# Reading the interface between a minibinder and LolB

The starting design is a 64-residue helical minibinder that sits against the β-strands of LolB, an outer-membrane lipoprotein from Aquaspirillaceae.

Target sequence: MMKPLSRSLMLLCLLGLAACAQLRPVSMPVVEGQGEPTDFRLEGRLAVRADGKGYYANFDWLRRQGDDDIAILNPLGQILATLTRENGLVCLREKDRQRCADDTETLTRETLGWPLPLDNLGWWIAGQPAPGPWRPITGGFEQDGWSIKAEEPAETADGPRPRRVILTRGPQLEIRFALNAWQPTR

Starting design: SKEEIRRMAKGLDLERITEIAKGALLLIRGELPSDEAEDRTFDALFALSDKEYDLLVAILRELA

In silico complex, binder last:
Amino acid sequence: MMKPLSRSLMLLCLLGLAACAQLRPVSMPVVEGQGEPTDFRLEGRLAVRADGKGYYANFDWLRRQGDDDIAILNPLGQILATLTRENGLVCLREKDRQRCADDTETLTRETLGWPLPLDNLGWWIAGQPAPGPWRPITGGFEQDGWSIKAEEPAETADGPRPRRVILTRGPQLEIRFALNAWQPTR
Amino acid sequence: SKEEIRRMAKGLDLERITEIAKGALLLIRGELPSDEAEDRTFDALFALSDKEYDLLVAILRELA
């Protein structure tokens, strides 16, 4: 039985290779030495897995001249917490409680149940390393004990910005962002 | 409102998004039965397009 295999098999292999390439998310290009994004409004969704517990929220992040205002909301639009950073002091307000500290990660871990790496997040949420040592990994980079994978670049007025960012720190902490609106405010 | 939901659902899979919304409500209430169910709900919510998410929120308001 004669099989005209060679052409059909080549076409199937080519289709398979294209399908595999389409299954991989497009990574943000990493360009060292970019300035920290300032003066923006960023809206999105986040999902956190921390020590076996899950959290889900919407967020609305306003940054002006290095000061931050972050609202954390449930999907029904109720504010769960607000986080401000003004002149280096970080305050987190939750219902009728407020705590302030210099160390954002410790403050958020103790009040929300998971650390927010705000000091570097301005760079990382744009898919870029902050100042200091970093190294490439498959799909992103590592810096300060975190793995950062930024995906699905989309054009904005400030250049390409990722639509997805995944931060991990060890096997017990993952923070996933889905970013839906990036607006400069200057 | 039910009329707004039907309008927003044009071109979308209303049944699928309603099931995700039911899971999201249980997630908000802390009532999902396992870590695996929570993970599936997180992944489903995270994967929604902007239009699908807007529909989910409208459905959540009817369920809540």
């Amino acid at each position: 039985m004669m099989k005209p295999l060679s052409r059909s098999l080549m076409l199937l292999c080519l289709l398979g290779l294209a399908a595999c390439a389409q299954l991989r998310p497009v990574s943000m290009p990493v360009v060292e030495g970019q300035g920290e994004p300032t003066d923006f409004r960023l809206e999105g969704r986040l999902a956190v897995r921390a020590d076996g517990k899950g959290y889900y929220a919407n967020f609305d992040w306003l940054r002006r001249q290095g000061d931050d205002d972050i609202a954390i909301l449930n999907p029904l639009g109720q504010i769960l917490a607000t986080l401000t950073r003004e002149n280096g002091l970080v305050c987190l307000r939750e219902k009728d409680r407020q705590r302030c500290a210099d160390d954002t990660e410790t403050l958020t871990r103790e009040t929300l149940g998971w650390p927010l790496p705000l000091d570097n997040l301005g760079w990382w949420i744009a898919g870029q390393p902050a100042p200091g040592p970093w190294r490439p990994i498959t799909g992103g980079f590592e810096q300060d004990g975190w793995s950062i994978k930024a995906e699905e670049p989309a054009e904005t007025a400030d250049g390409p910005r990722p639509r997805r960012v995944i931060l991990t720190r060890g096997p017990q902490l993952e923070i996933r962002f889905a970013l839906n609106a990036w607006q400069p405010t200057r | 409102s039910k009329e707004e939901i039907r309008r927003m659902a044009k071109g979308l899979d209303l049944e699928r998004i309603t099931e995700i919304a039911k899971g999201a409500l249980l997630l908000i209430r802390g009532e999902l039965p396992s870590d695996e169910a929570e993970d599936r709900t997180f992944d489903a919510l995270f994967a929604l397009s902007d239009k699908e998410y807007d529909l989910l929120v409208a459905i959540l308001r009817e369920l809540a």

The binder's helix 3 lies across the strands, meeting a patch around target Ala47 and Tyr56 that is bordered by Arg45, Arg49 and Arg176. Binder Ile28, Leu60 and Ala64 rest against a target loop at Pro75 and Leu76. Every structure and every effect on binding described here is computed, not measured.

## Serine in place of Asp35

Binder Asp35, on helix 3, has no steady contact with the target. Applied to the baseline, meaning the best design so far, serine here is predicted to be binding-neutral. It finds no lasting partner either, which may be why losing the charge matters little. The starting design remains the baseline.

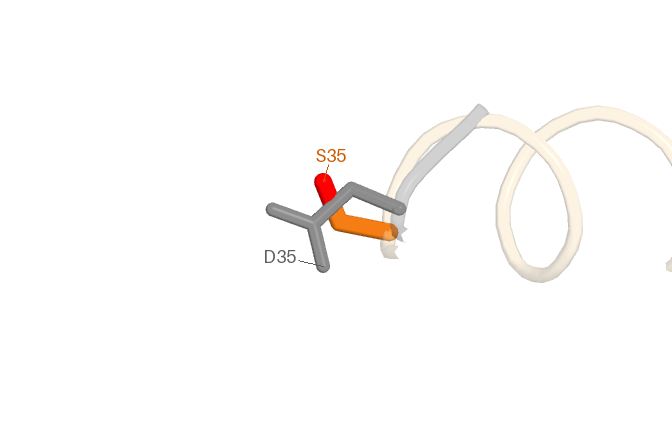
Serine in place of Asp35, with the old binder overlaid on the new pose, the old side chain gray and the new orange; target residues, blue in close-ups, are too distant to appear. Only one of the repeated predictions is pictured each time, with dashes for its possible hydrogen bonds; the text goes by what most predictions agree on, which may be fewer bonds.

## Leucine in place of Tyr53

Binder Tyr53, on helix 4, lies against target Arg45 and Asn58 and hydrogen-bonds to the latter. The bottom line on leucine is poorer predicted binding. The candidate cannot be placed reliably on the target, plausibly because leucine offers neither the flat ring nor the hydroxyl. Tyrosine stays.

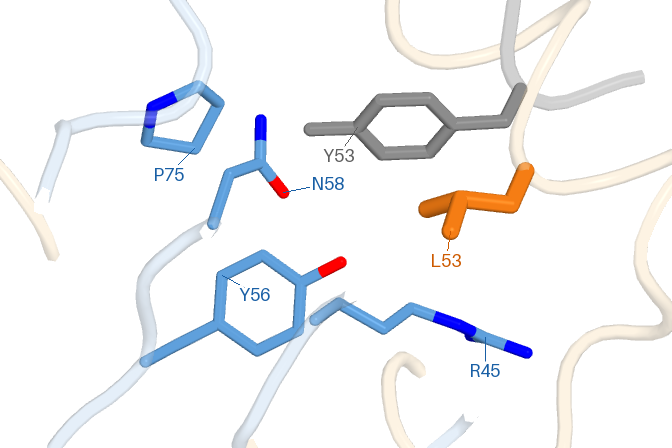
Leucine in place of Tyr53, with target Arg45, Tyr56, Asn58 and Pro75.

## Glutamine in place of Asp39

Binder Asp39, on helix 3, forms a salt bridge with target Arg49. With glutamine, the modelled interface is plausibly as stable as before. The neutral amide hydrogen-bonds to the same arginine, apparently an adequate substitute for the charge pair. The baseline is unchanged.

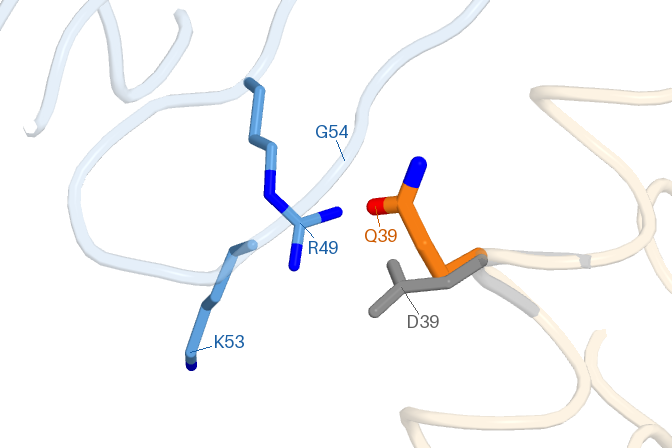
Glutamine in place of Asp39, with the old binder overlaid on the new pose, beside target Arg49, Lys53 and Gly54.

## Leucine in place of Glu38

Binder Glu38, also on helix 3, has no consistent target partner. Leucine here leaves predicted affinity about the same. It touches target Gly54, as binder Leu27 now does, and binder Tyr53 reaches target Tyr56. Extra contacts need not make a better design, and the mutation is set aside.

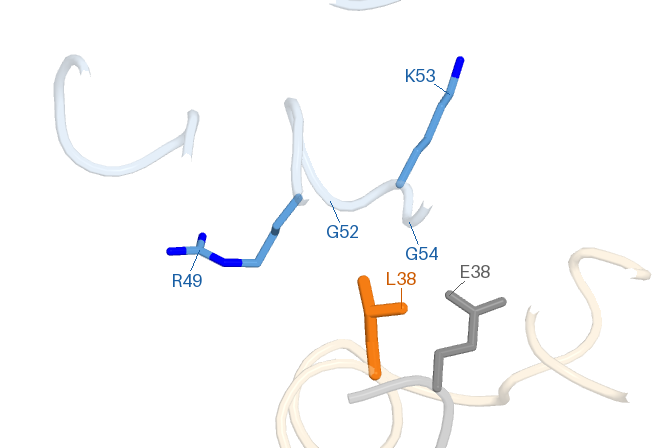
Leucine in place of Glu38, with target Arg49, Gly52, Lys53 and Gly54.

## Lysine in place of Arg6

Binder Arg6 sits on helix 1 without steadily touching the target. With lysine, predicted binding is on par with the baseline. One positive residue replaces another outside the interface, so probably little changes for the target. Arginine is retained.

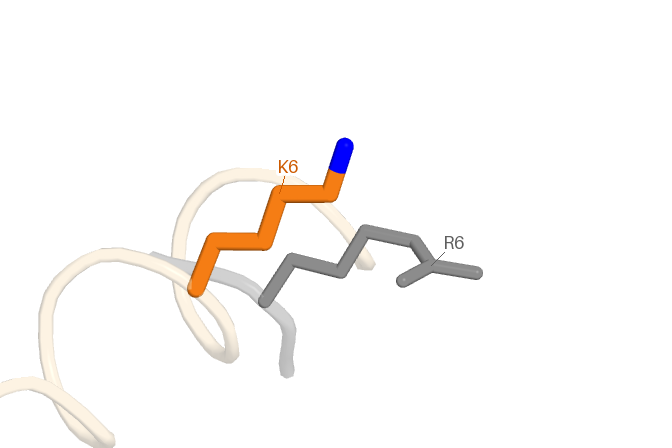
Lysine in place of Arg6, with no target residue near enough to draw.

## Asparagine in place of Leu60

Binder Leu60, on helix 4, rests on target Pro75. Applied to the baseline, asparagine is predicted to disfavor binding, and no trustworthy bound arrangement emerges. A polar amide is likely a poor partner for proline's nonpolar ring. The mutation is dropped.

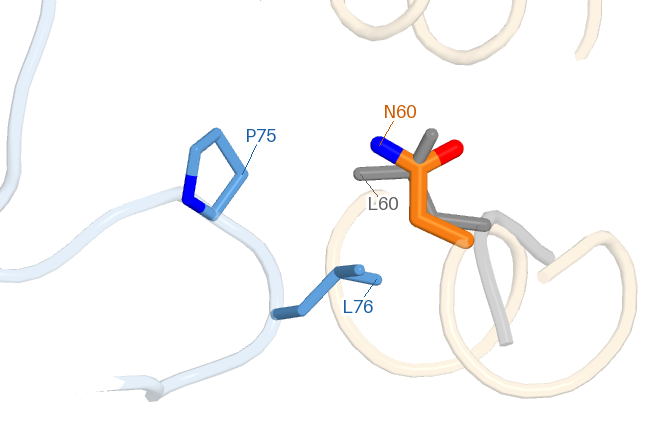
Asparagine in place of Leu60, with target Pro75 and Leu76.

## Phenylalanine in place of Leu45

Binder Leu45, on helix 3, presses against target Tyr56, and its backbone hydrogen-bonds to target Arg45. For phenylalanine, the verdict is poorer predicted binding. The binder's placement becomes uncertain, so there are no new contacts to interpret, but the larger, rigid ring may crowd the target tyrosine. The baseline stands.

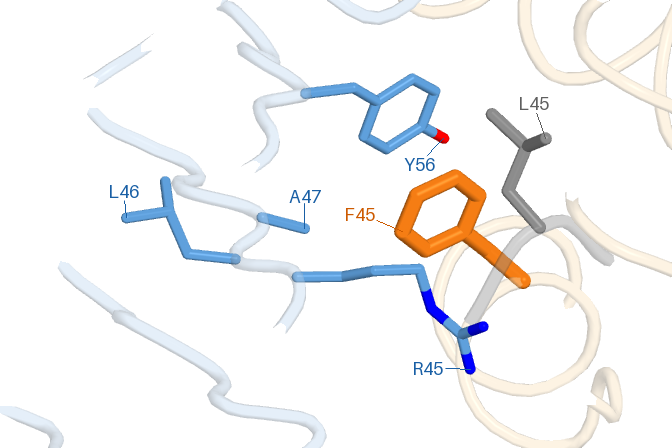
Phenylalanine in place of Leu45, with target Arg45, Leu46, Ala47 and Tyr56.

## Serine in place of Leu60

This candidate returns to binder Leu60 and its contact with target Pro75. With serine, the modelled interface is plausibly less stable, and the binder has no dependable position. Two polar residues of different sizes both fall short of leucine, suggesting that this loop prefers nonpolar cover. Leucine stays.

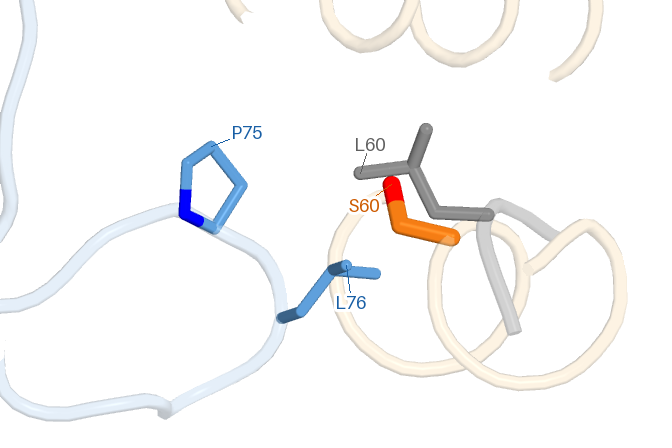
Serine in place of Leu60, with target Pro75 and Leu76.

## Isoleucine in place of Arg61

Binder Arg61, on helix 4, only grazes target Leu76. Isoleucine keeps expected affinity essentially unchanged. Its contact is just as marginal, so the two nonpolar side chains probably bury little surface together. The mutation is not carried forward.

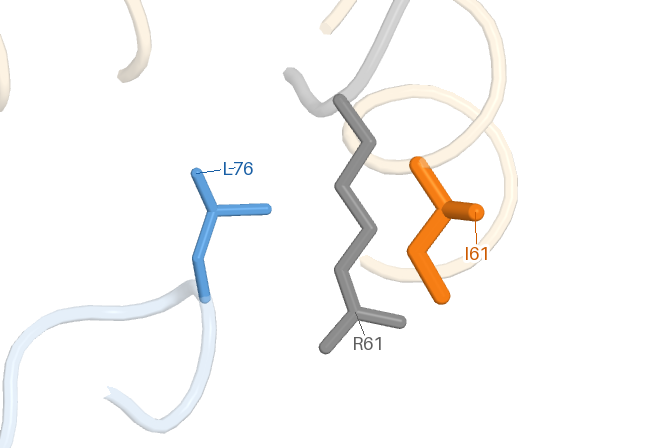
Isoleucine in place of Arg61, with target Leu76.

## Arginine in place of Phe42

Binder Phe42, on helix 3, lies along target Gly54, Tyr55 and Tyr56. With arginine, predicted binding is far better than that of the baseline. Arginine touches the same residues, so the contacts alone do not explain the gain. Perhaps its flexible chain fits against the strand where a rigid ring sits awkwardly. This candidate becomes the baseline.

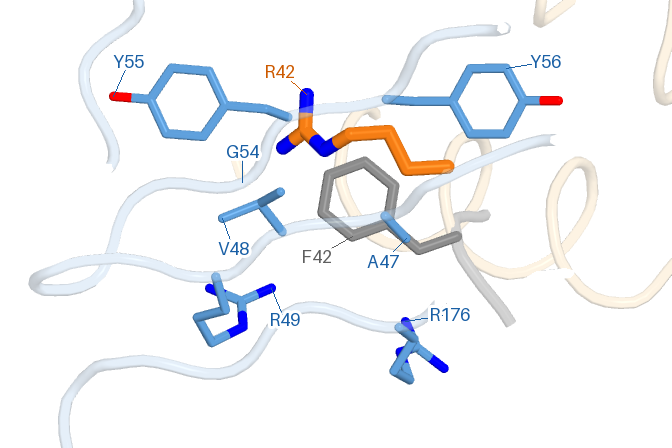
Arginine in place of Phe42, with target residues including Ala47, Gly54, Tyr55 and Tyr56.

## Valine in place of Arg42

Binder Arg42 now covers that stretch from target Gly54 to Tyr56. Applied to the new baseline, valine is predicted to favor binding. It keeps those partners and adds target Ala47. Elsewhere, binder Tyr53 gains target Tyr56, while binder Phe46 and Leu60 lose target Leu46 and Leu76, respectively.

Alanine and glycine leave the strand surface low here, and a compact nonpolar residue may let the helix settle closely onto it. Valine is carried forward.

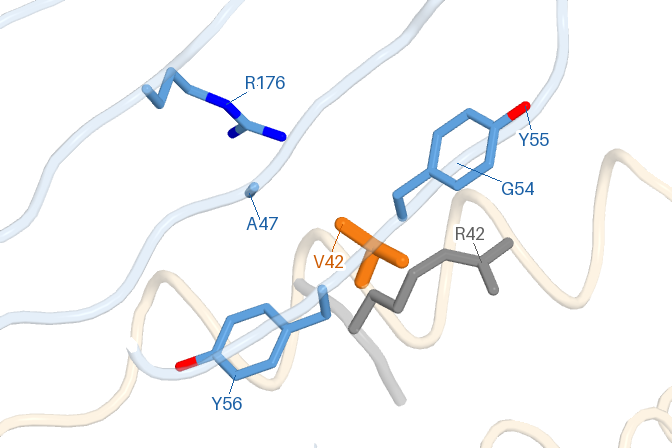
Valine in place of Arg42, with target Ala47, Gly54, Tyr55, Tyr56 and Arg176.

## Glycine in place of Leu48

Binder Leu48, in the loop after helix 3, hydrogen-bonds through its backbone to target Arg45. The upshot for glycine is that predicted binding is unaffected. The bond, which needs no side chain, survives and probably accounts for the tolerance. Binder Phe46 and Leu60 regain target Leu46 and Leu76 without evident benefit. The baseline keeps leucine.

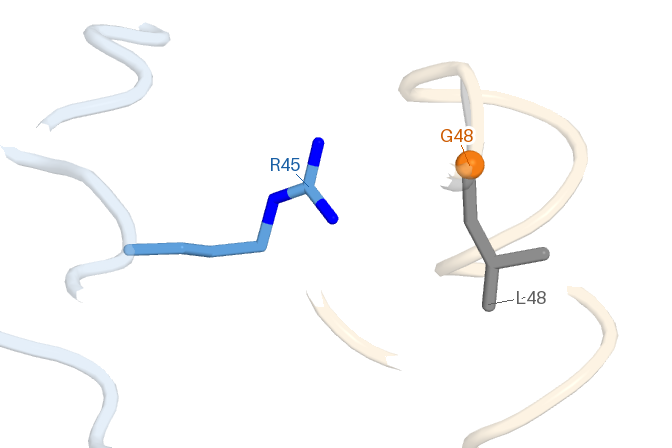
Glycine in place of Leu48, with target Arg45.

## Tyrosine in place of Leu27

Binder Leu27, on helix 2, just brushes target Tyr56. With tyrosine, the modelled interface is plausibly more stable. The new residue lies against Tyr56 and hydrogen-bonds to its backbone, while binder Phe46 recovers its contact with target Leu46. The longer side chain seems to span a gap, supplying both a packing surface and a polar tip. Tyrosine joins the baseline.

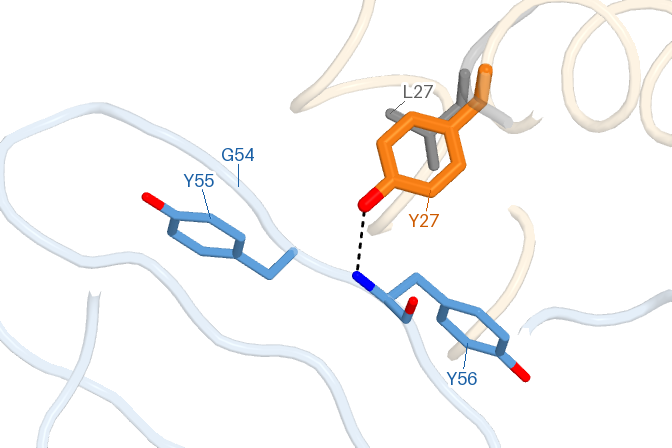
Tyrosine in place of Leu27, with target Gly54, Tyr55 and Tyr56.

## Leucine in place of Val42

Binder Val42 nestles against target Ala47, Gly54, Tyr55 and Tyr56. Leucine here lowers predicted affinity. It keeps all but Ala47, while binder Ile28 loses target Asn74 and binder Phe46 loses target Leu46. Since arginine outperforms phenylalanine at this position, size alone is an unlikely explanation; valine's short, branched shape may simply seat the helix best. Valine stays.

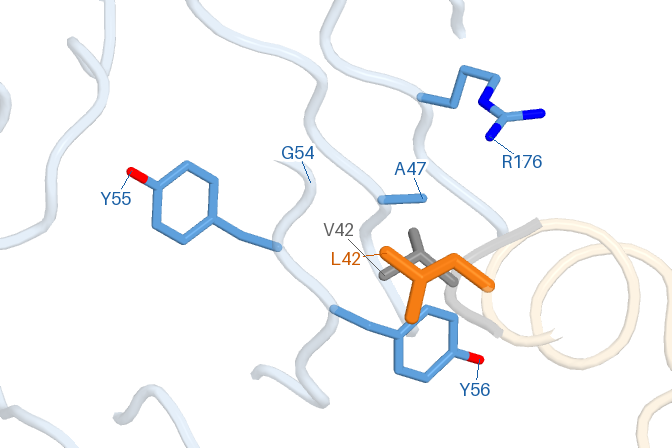
Leucine in place of Val42, with target Ala47, Gly54, Tyr55, Tyr56 and Arg176.

## Histidine in place of Asp43

In the current baseline, binder Asp43 on helix 3 forms salt bridges with target Arg49 and Arg176. With histidine, computed binding is on par with the baseline. Yet histidine has no steady partner, and binder Tyr53 stops packing against target Asn58. The contacts do not explain this tolerance, although exposed salt bridges often contribute little because water competes for the charges. Aspartate is retained.

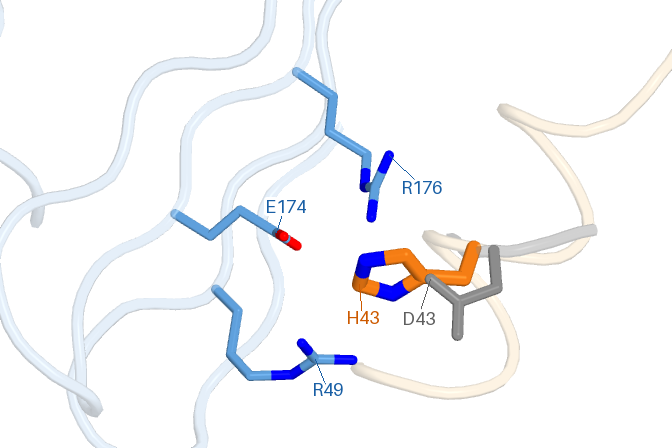
Histidine in place of Asp43, with target Arg49, Glu174 and Arg176.

## Isoleucine in place of Leu45

Binder Leu45 still meets target Tyr56 and bonds through its backbone to target Arg45. Applied to the baseline, isoleucine is predicted to favor binding. Both interactions persist, and binder Asp35 and Phe46 now lean on target Lys53 and Arg45, respectively. Branching nearer the backbone may adjust how helix 3 sits without adding phenylalanine's bulk. Isoleucine is carried forward.

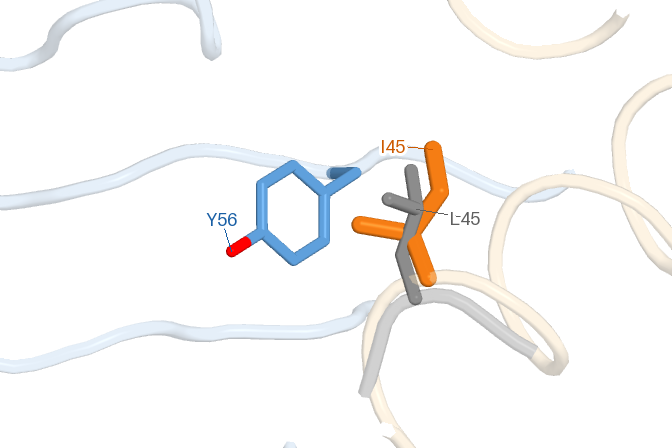
Isoleucine in place of Leu45, with target Tyr56.

## Lysine in place of Tyr27

Binder Tyr27 lies against target Tyr56 and hydrogen-bonds to its backbone. The bottom line on lysine is poorer predicted binding. It bonds instead to the backbone of target Gly54, giving up the Tyr56 packing. Binder Asp39 gains packing against target Arg49, while binder Asp35 loses its packing against target Lys53. With leucine and lysine both trailing tyrosine, the ring and the hydrogen bond probably work together. Tyrosine stays.

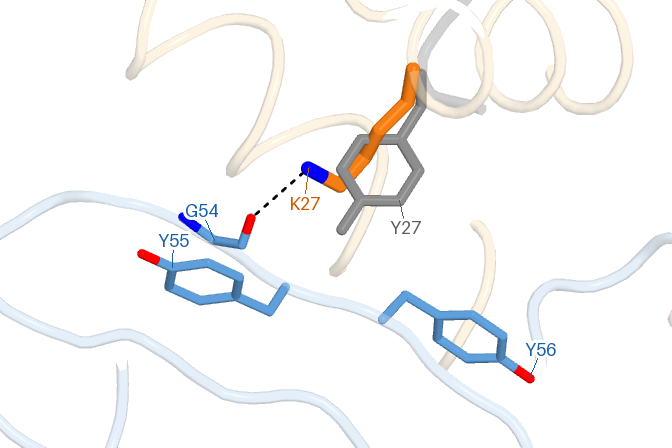
Lysine in place of Tyr27, with target Gly54, Tyr55 and Tyr56.

## The resulting design

The best design overall has tyrosine in place of Leu27, valine in place of Phe42 and isoleucine in place of Leu45. Its predicted binding is far better than that of the start, and its interface is modelled with confidence.

Final sequence: SKEEIRRMAKGLDLERITEIAKGALLYIRGELPSDEAEDRTVDAIFALSDKEYDLLVAILRELA

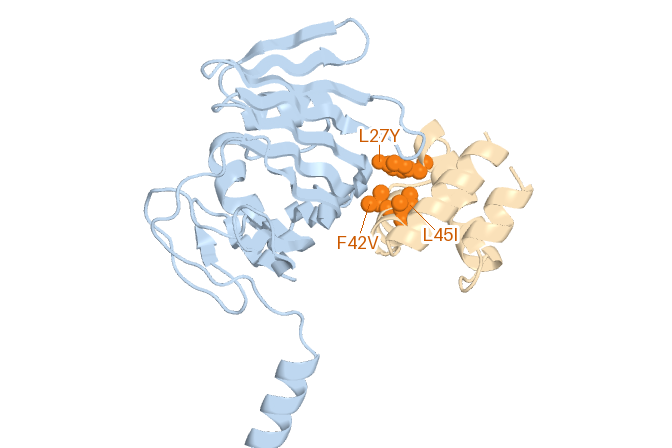
The whole final complex, with the target pale blue, the binder pale orange and the side chains that differ from the start as orange spheres.

## What this target wants from a binder

The predictions favor a close nonpolar fit between helix 3 and the strands around target Ala47 and Tyr56. Binder positions 42 and 45 do best with the β-branched residues valine and isoleucine, respectively; phenylalanine and leucine fare worse at both. Binder Phe46, never varied, spreads across the same surface and on to target Arg176, Phe177 and Ala178.

At binder positions 27 and 53, the predictions favor tyrosine, which both packs and hydrogen-bonds, with target Tyr56 and Asn58 as the respective partners. Leucine at either position, or lysine at 27, is less suitable. By the target's Pro75 loop, they favor nonpolar cover. Binder Ile28 and Ala64 touch this loop in the final design, and although Leu60 is not among the main final contacts, asparagine or serine there weakens predicted binding of the start.

Binder Asp35, Glu38, Asp39 and Asp43 pair with the positive rim of target Lys53, Arg49 and Arg176 in the final design, but each is individually replaceable in the baseline where it is tested. Overall, the predictions favor refining side-chain shape at the center of the interface over adjusting charges at its edge.